The target is a heme-binding protein: MSTTAVTPLTTQDAEALVTAAHHAAEAAGVTVSVTVLDAGGHLLAFRRDDRAVLISGETSTRKAYTALQLNAPTADLVDAVQPGGLFHTLPTALDRPLLFLAGGVPVHREGRLIGAIGVGGGAPDQDHGFASAAVRALA
The starting binder, and so the first running best, is this chain of 74 residues: SETRRRLRAARRVLRETPLSRAERIIHRALLEQADGALEYGPNYEPRGTGDSAEHLARVLAEHFRDYRRRKAAQ

Predicted starting complex, target first:
Amino acid sequence: MSTTAVTPLTTQDAEALVTAAHHAAEAAGVTVSVTVLDAGGHLLAFRRDDRAVLISGETSTRKAYTALQLNAPTADLVDAVQPGGLFHTLPTALDRPLLFLAGGVPVHREGRLIGAIGVGGGAPDQDHGFASAAVRALA
Amino acid sequence: SETRRRLRAARRVLRETPLSRAERIIHRALLEQADGALEYGPNYEPRGTGDSAEHLARVLAEHFRDYRRRKAAQ
Repeated sequence: MSTTAVTPLTTQDAEALVTAAHHAAEAAGVTVSVTVLDAGGHLLAFRRDDRAVLISGETSTRKAYTALQLNAPTADLVDAVQPGGLFHTLPTALDRPLLFLAGGVPVHREGRLIGAIGVGGGAPDQDHGFASAAVRALA
Repeated sequence: SETRRRLRAARRVLRETPLSRAERIIHRALLEQADGALEYGPNYEPRGTGDSAEHLARVLAEHFRDYRRRKAAQ
């Protein structure tokens, strides 16, 4: 058991992340869904823009989960699942599916992984930018 | 055990195989999860994912085996 705990991602933190990601998306004219998970993969906050494509809720959650599971932005992981890559069949190999599209970003505090954010609905690189902007705003 | 043998082999892969940056990130993450699951069970807090150490070790071993087969066929 650790003698010093890092402050966990709170509901207030998660709502701030959701708000910041939506603000960044709105500035770009993009409608999105945003999911925030804690370190254990439990949902802390979610919001879908009324006009975001319906699948974006699920993809935002899968991107957050994937960034959490692998402790890296999903943007950094896409190449590993391409044909010929070591992990091309990994997306469906574990108990829960992984989604290797940009838009998932881990959240760290004092060097420890405390959660993740996922953004879906824009182009993958836009979604990554919105998620990254939110994480920077929280810090 | 076979799980521990597979995890030792997976550590050698990480050290000795010319993997891409993305492949190294994933490989390291799965190894860390397998170590936690082996020590504390698959649902350990806060980082357990529900996958057993046996399952994670098998996934690593099978993906590398298939990778080597594809490389040998080139």
Every structure and every binding outcome below was computed, not measured in a laboratory.

The first candidate carries Glu23Trp, in the binder's second helix. Glu23 lies against the target's Ala80, Leu86 and Phe87, and its side chain hydrogen-bonds to the backbone of Leu86. With tryptophan there, the candidate is far less likely to bind, by the model, and the starting design remains the running best. The new side chain settles into no reliable position. Probably the large, rigid ring cannot fit where the slimmer, hydrogen-bonding glutamate did.

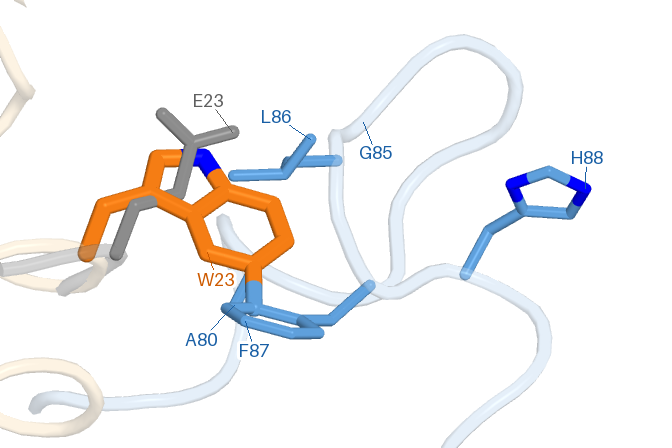
Glu23Trp, with the binder's old side chain in gray, the new one in orange, and the target's Ala80, Gly85, Leu86, Phe87 and His88 in blue. Here and below, any dashes link polar atoms that lie close in one sampled model; the text goes by what most predictions agree on, which may be fewer bonds.

Next comes Leu19Ala, in the loop leading into the second helix, where the binder's Leu19 rests on the target's Leu86. This candidate scores level with the running best, which is kept. Ala19 has no lasting contact with the target, while the binder's Ile25 picks up the target's Ala72. The inference is that the leucine's apolar contact at this edge contributes little.

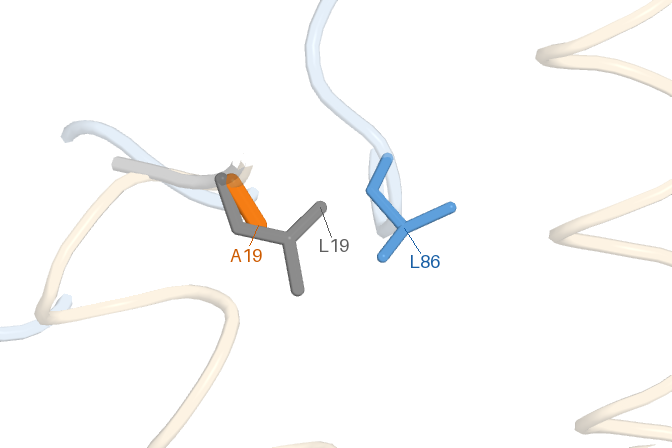
Leu19Ala beside the target's Leu86.

Another candidate pairs Glu23Trp with Asp51Tyr. Asp51 sits in the loop before the binder's third helix; its side chain hydrogen-bonds to the backbone of the target's Asp95, although the two acids also place like charges close together. Predicted affinity falls far below that of the running best, which stands. Neither new aromatic side chain finds a dependable position. Glu23Trp alone already brought a large drop, so this pair cannot show what Asp51Tyr adds.

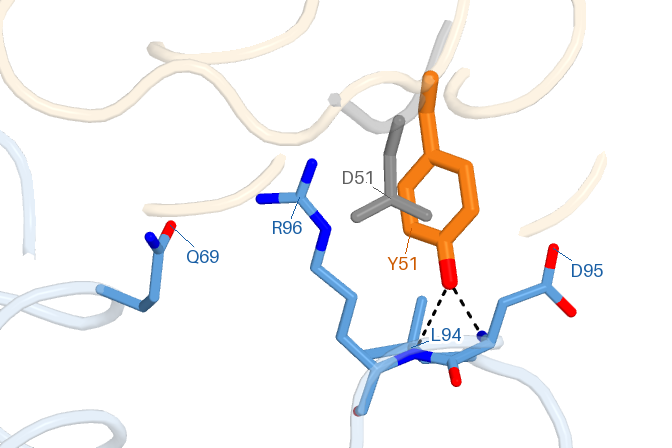
Asp51Tyr near the target's Gln69, Leu94, Asp95 and Arg96.

Two substitutions in the third helix follow, His55Met and Leu60Val. The side chain of His55 hydrogen-bonds to the backbone of the target's Ala93 and touches Leu94; Leu60 packs against the target's Phe87. The candidate ranks lower than the running best, which is unchanged. Met55 keeps Leu94 and adds Asp95 but cannot replace the hydrogen bond, and the shorter Val60 loses its hold on Phe87. Either loss could matter, and the pair does not separate them.

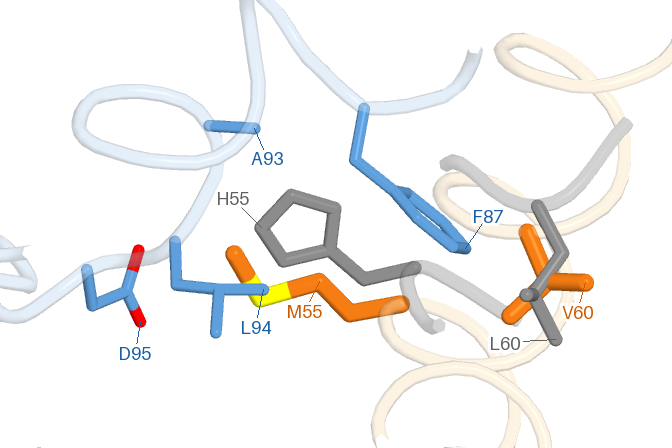
His55Met and Leu60Val near the target's Phe87, Ala93, Leu94 and Asp95.

Val59Gly changes the same helix, at a point where the binder's Val59 packs on the target's Ala93 and Leu94. Predicted affinity is lower than for the running best, so valine stays. Gly59 makes no steady contact, and nearby the binder's His55 loses its touch on Leu94. The likely reason is simple: glycine has no side chain with which to cover this apolar patch.

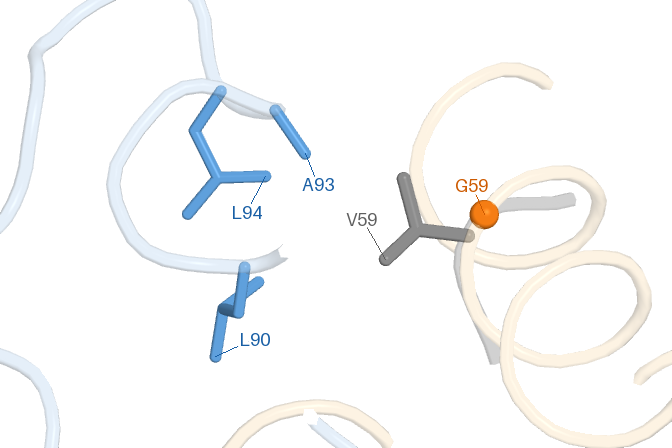
Val59Gly near the target's Leu90, Ala93 and Leu94.

Leu19Ala returns, now joined by Ala22Asp in the second helix. Leu19 touches the target's Leu86, and Ala22 nestles against the target's Leu77 and Ala80. The candidate scores below the running best and is set aside. Asp22 still meets Leu77 but loses Ala80 and brings its negative charge near the target's Asp79. Since Leu19Ala alone made no real difference, the drop probably comes from the aspartate, where charge repulsion is a plausible cause.

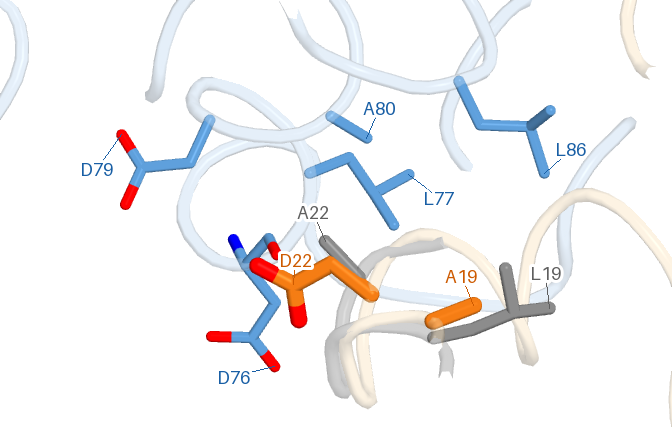
Leu19Ala and Ala22Asp near the target's Asp76, Leu77, Asp79, Ala80 and Leu86.

Gln33Leu lies toward the end of the second helix. The binder's Gln33 packs on the target's Gln69 and hydrogen-bonds to both its side chain and its backbone. The substituted candidate ranks higher than the running best and takes its place, so Leu33 is carried forward. Yet Leu33 only grazes Gln69, and the hydrogen bonds are gone. The binder's Pro46 does gain the target's Ala39, but the contacts as a whole do not explain the improvement.

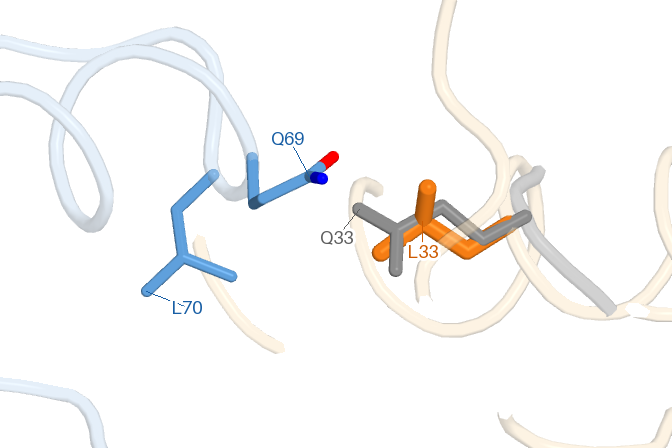
Gln33Leu near the target's Gln69 and Leu70.

The next candidate combines His27Leu, in the second helix, with His63Ser, in the third. His27 packs on the target's Phe87. His63 packs on Leu86 and Phe87 and hydrogen-bonds to Thr89 and to the backbone of Leu90. Predicted affinity rises, and both substitutions join the running best. Leu27 keeps the contact with Phe87, as does the small Ser63, which gives up its hydrogen bonds. Around them, the binder's Leu60 regains Phe87 and Arg70 reaches the backbone of Gly84. An apolar leucine suits Phe87, but the pair leaves open which substitution helps.

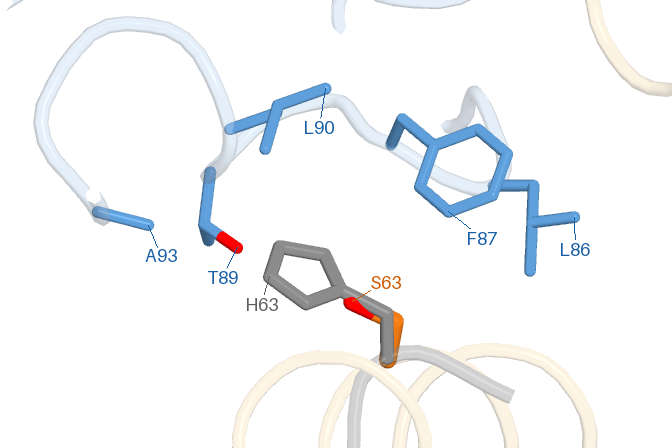
His63Ser near the target's Leu86, Phe87, Thr89, Leu90 and Ala93.

Asp51Gly revisits the loop before the third helix. In the running best, the binder's Asp51 packs on the target's Leu94 and Asp95 and hydrogen-bonds to the backbone of Asp95. Without that side chain, the candidate is much less likely to bind, by the model, and Asp51 is retained. Gly51 scarcely meets Asp95. The lost hydrogen bond is the likeliest reason, and it seems to outweigh any relief from having one less negative charge beside Asp95.

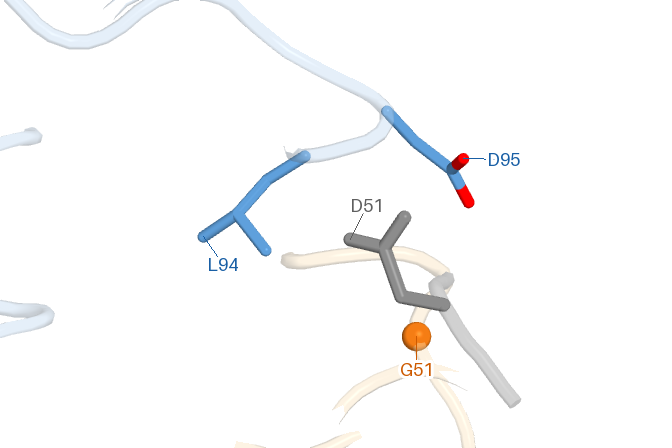
Asp51Gly near the target's Leu94 and Asp95.

Val13Phe, in the first helix, is tried together with His55Glu, in the third. Val13 has no steady contact with the target; His55 hydrogen-bonds to the backbone of the target's Ala93. This candidate scores below the running best, which is kept. Phe13 does gain the target's Leu86. Glu55, however, loses the hydrogen bond and, while touching Leu94, sets a negative charge near Asp95. That repulsion may explain the drop, though the pair alone cannot prove it.

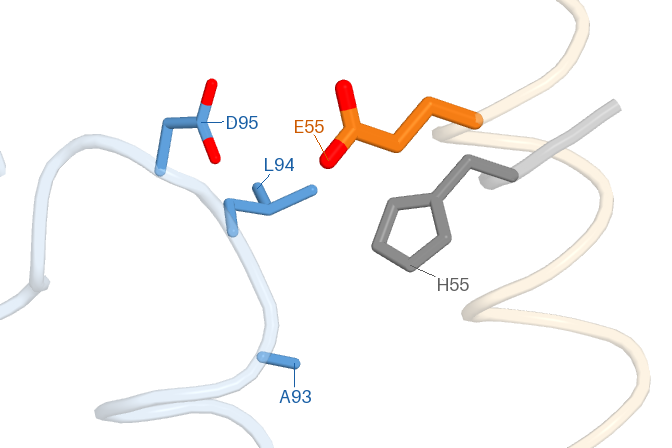
His55Glu near the target's Ala93, Leu94 and Asp95.

Ala61Asp alters a third-helix residue that makes no steady contact with the target. The outcome is a near tie, and the running best keeps its alanine. Asp61 touches nothing on the target either, although the binder's Asp66 gains a hydrogen bond to the target's His88. A substitution so far from contact would be expected to have little direct effect.

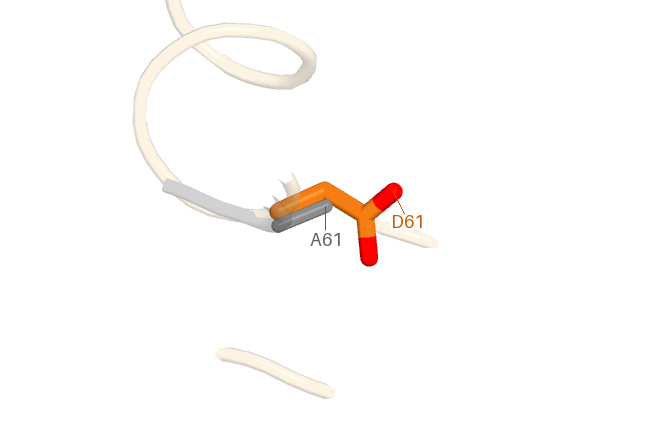
Ala61Asp, with no target residue close enough to be drawn.

His55Glu appears again, this time beside Pro46Glu. Pro46, in the loop between the second and third helices, packs on the target's Ala39, while His55 holds the backbone of Ala93. The candidate ranks lower, and neither substitution is adopted. Glu46 makes only slight contact with Ala39 and Gly40, and Glu55 again lies near the target's Asp95. Like charges are a possible cause at position 55, but the share due to Pro46Glu is unknown.

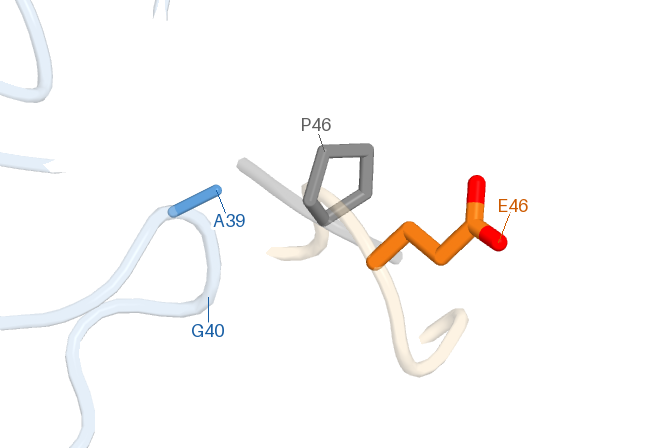
Pro46Glu near the target's Ala39 and Gly40.

Now His55Glu stands alone, replacing the same hydrogen bond to the backbone of Ala93. Predicted affinity falls, and histidine stays in the running best. Glu55 packs on the target's Leu94 with its charge close to Asp95, and the binder's Asp51 loses its hydrogen bond to the Asp95 backbone. This substitution is therefore enough to lower the prediction without Val13Phe or Pro46Glu, probably because it crowds negative charge around Asp95.

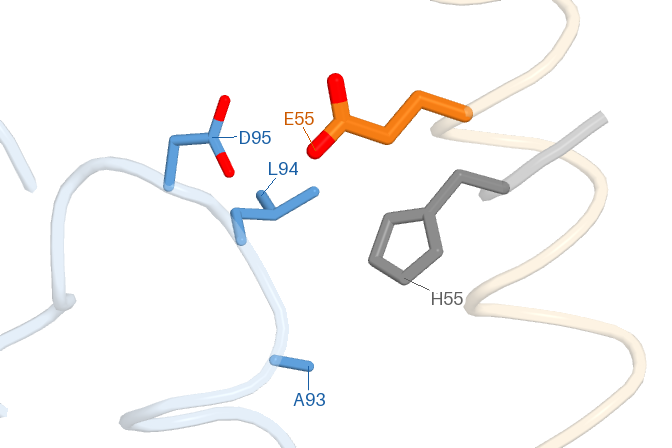
His55Glu, as a single substitution, near the target's Ala93, Leu94 and Asp95.

Thr49Gly is in the loop before the third helix, where the binder's Thr49 packs on the target's Gln69. The candidate and the running best score about the same, and threonine is kept. Gly49 brushes Tyr65 and Gln69, while the binder's neighboring Arg47 gains Leu68. The threonine side chain appears to add little here.

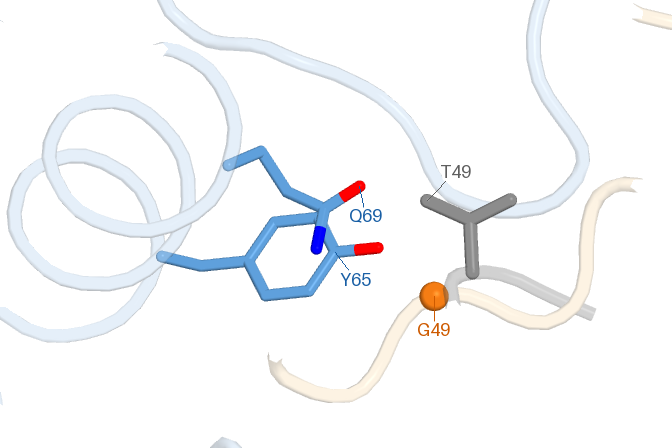
Thr49Gly near the target's Tyr65 and Gln69.

Ile26Leu changes a second-helix residue that packs on the target's Leu77 and Phe87. The candidate ranks far lower, leaving isoleucine in the running best. Surprisingly, Leu26 touches more of the target: Leu70, Leu77, Ala80, Phe87, Leu90 and Phe100. Elsewhere, the binder's Arg70 loses its hydrogen bond to His88. The contact list does not account for so large a drop; the two side chains are equal in size but branch differently, so shape may matter.

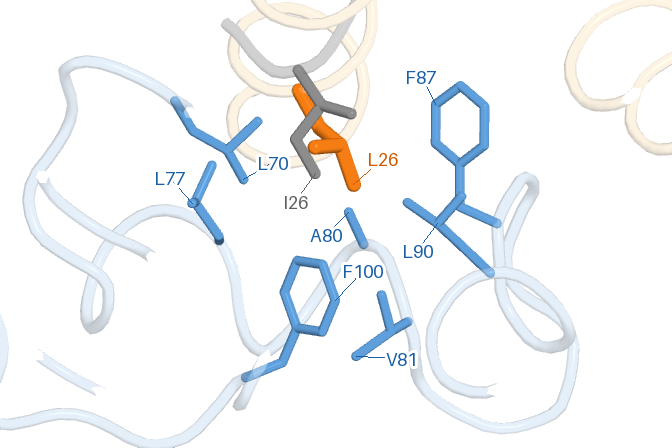
Ile26Leu near the target's Leu70, Leu77, Ala80, Val81, Phe87, Leu90 and Phe100.

Tyr44His is a loop substitution at a residue with no steady contact with the target. It makes no clear difference to the ranking, and tyrosine stays. His44 is equally detached, which fits the flat result.

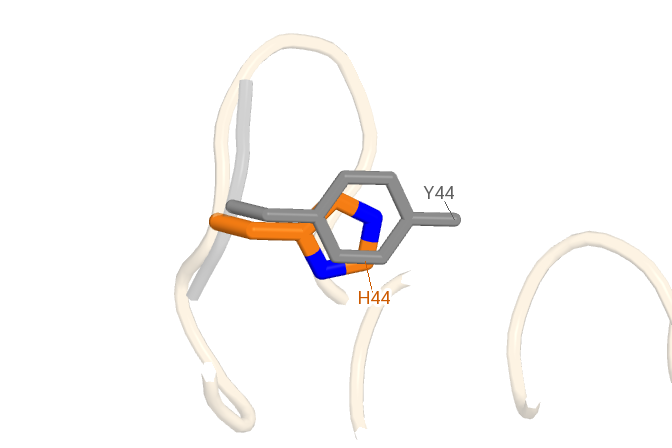
Tyr44His, with no target residue close enough to be drawn.

The overall best is therefore the candidate with Gln33Leu, His27Leu and His63Ser, which scores far above the starting design: SETRRRLRAARRVLRETPLSRAERIILRALLELADGALEYGPNYEPRGTGDSAEHLARVLAESFRDYRRRKAAQ

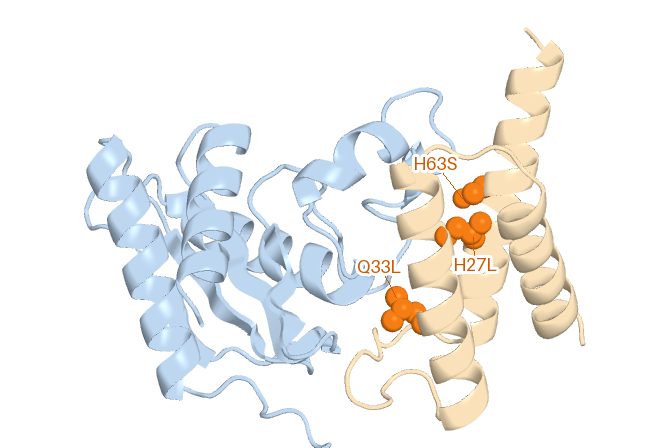
The whole final complex, with the target in pale blue, the binder in pale orange, and the side chains that differ from the start as orange spheres.

For this target, the predictions favor a binder whose second helix offers a fitted apolar face to Leu77 and Phe87. Isoleucine is preferred at position 26, and even leucine is a poor substitute. Position 22 calls for something small and uncharged, since aspartate probably hurts beside Asp79. Position 23 favors glutamate over tryptophan, and position 33 favors leucine over glutamine, for reasons the contacts leave unclear. Leucine at 27 with serine at 63 is favored as a pair only.

Around Ala93, Leu94 and Asp95, the predictions favor aspartate at 51 and histidine at 55, both hydrogen-bonding to the target's backbone, with valine at 59 covering the apolar surface. Leucine at 60 may help against Phe87, but its replacement was tried only alongside another. Avoid glycine at 51 or 59, and avoid adding acid at 55: Asp51 seems to earn its place through its hydrogen bond, not its charge. Positions 19, 44, 49 and 61 tolerated the substitutions tried, so they look like freer places to vary. Arg21, which forms a salt bridge with the target's Asp76, and Arg70, which hydrogen-bonds around Gly84, Gly85 and His88, look worth keeping, though neither was tested.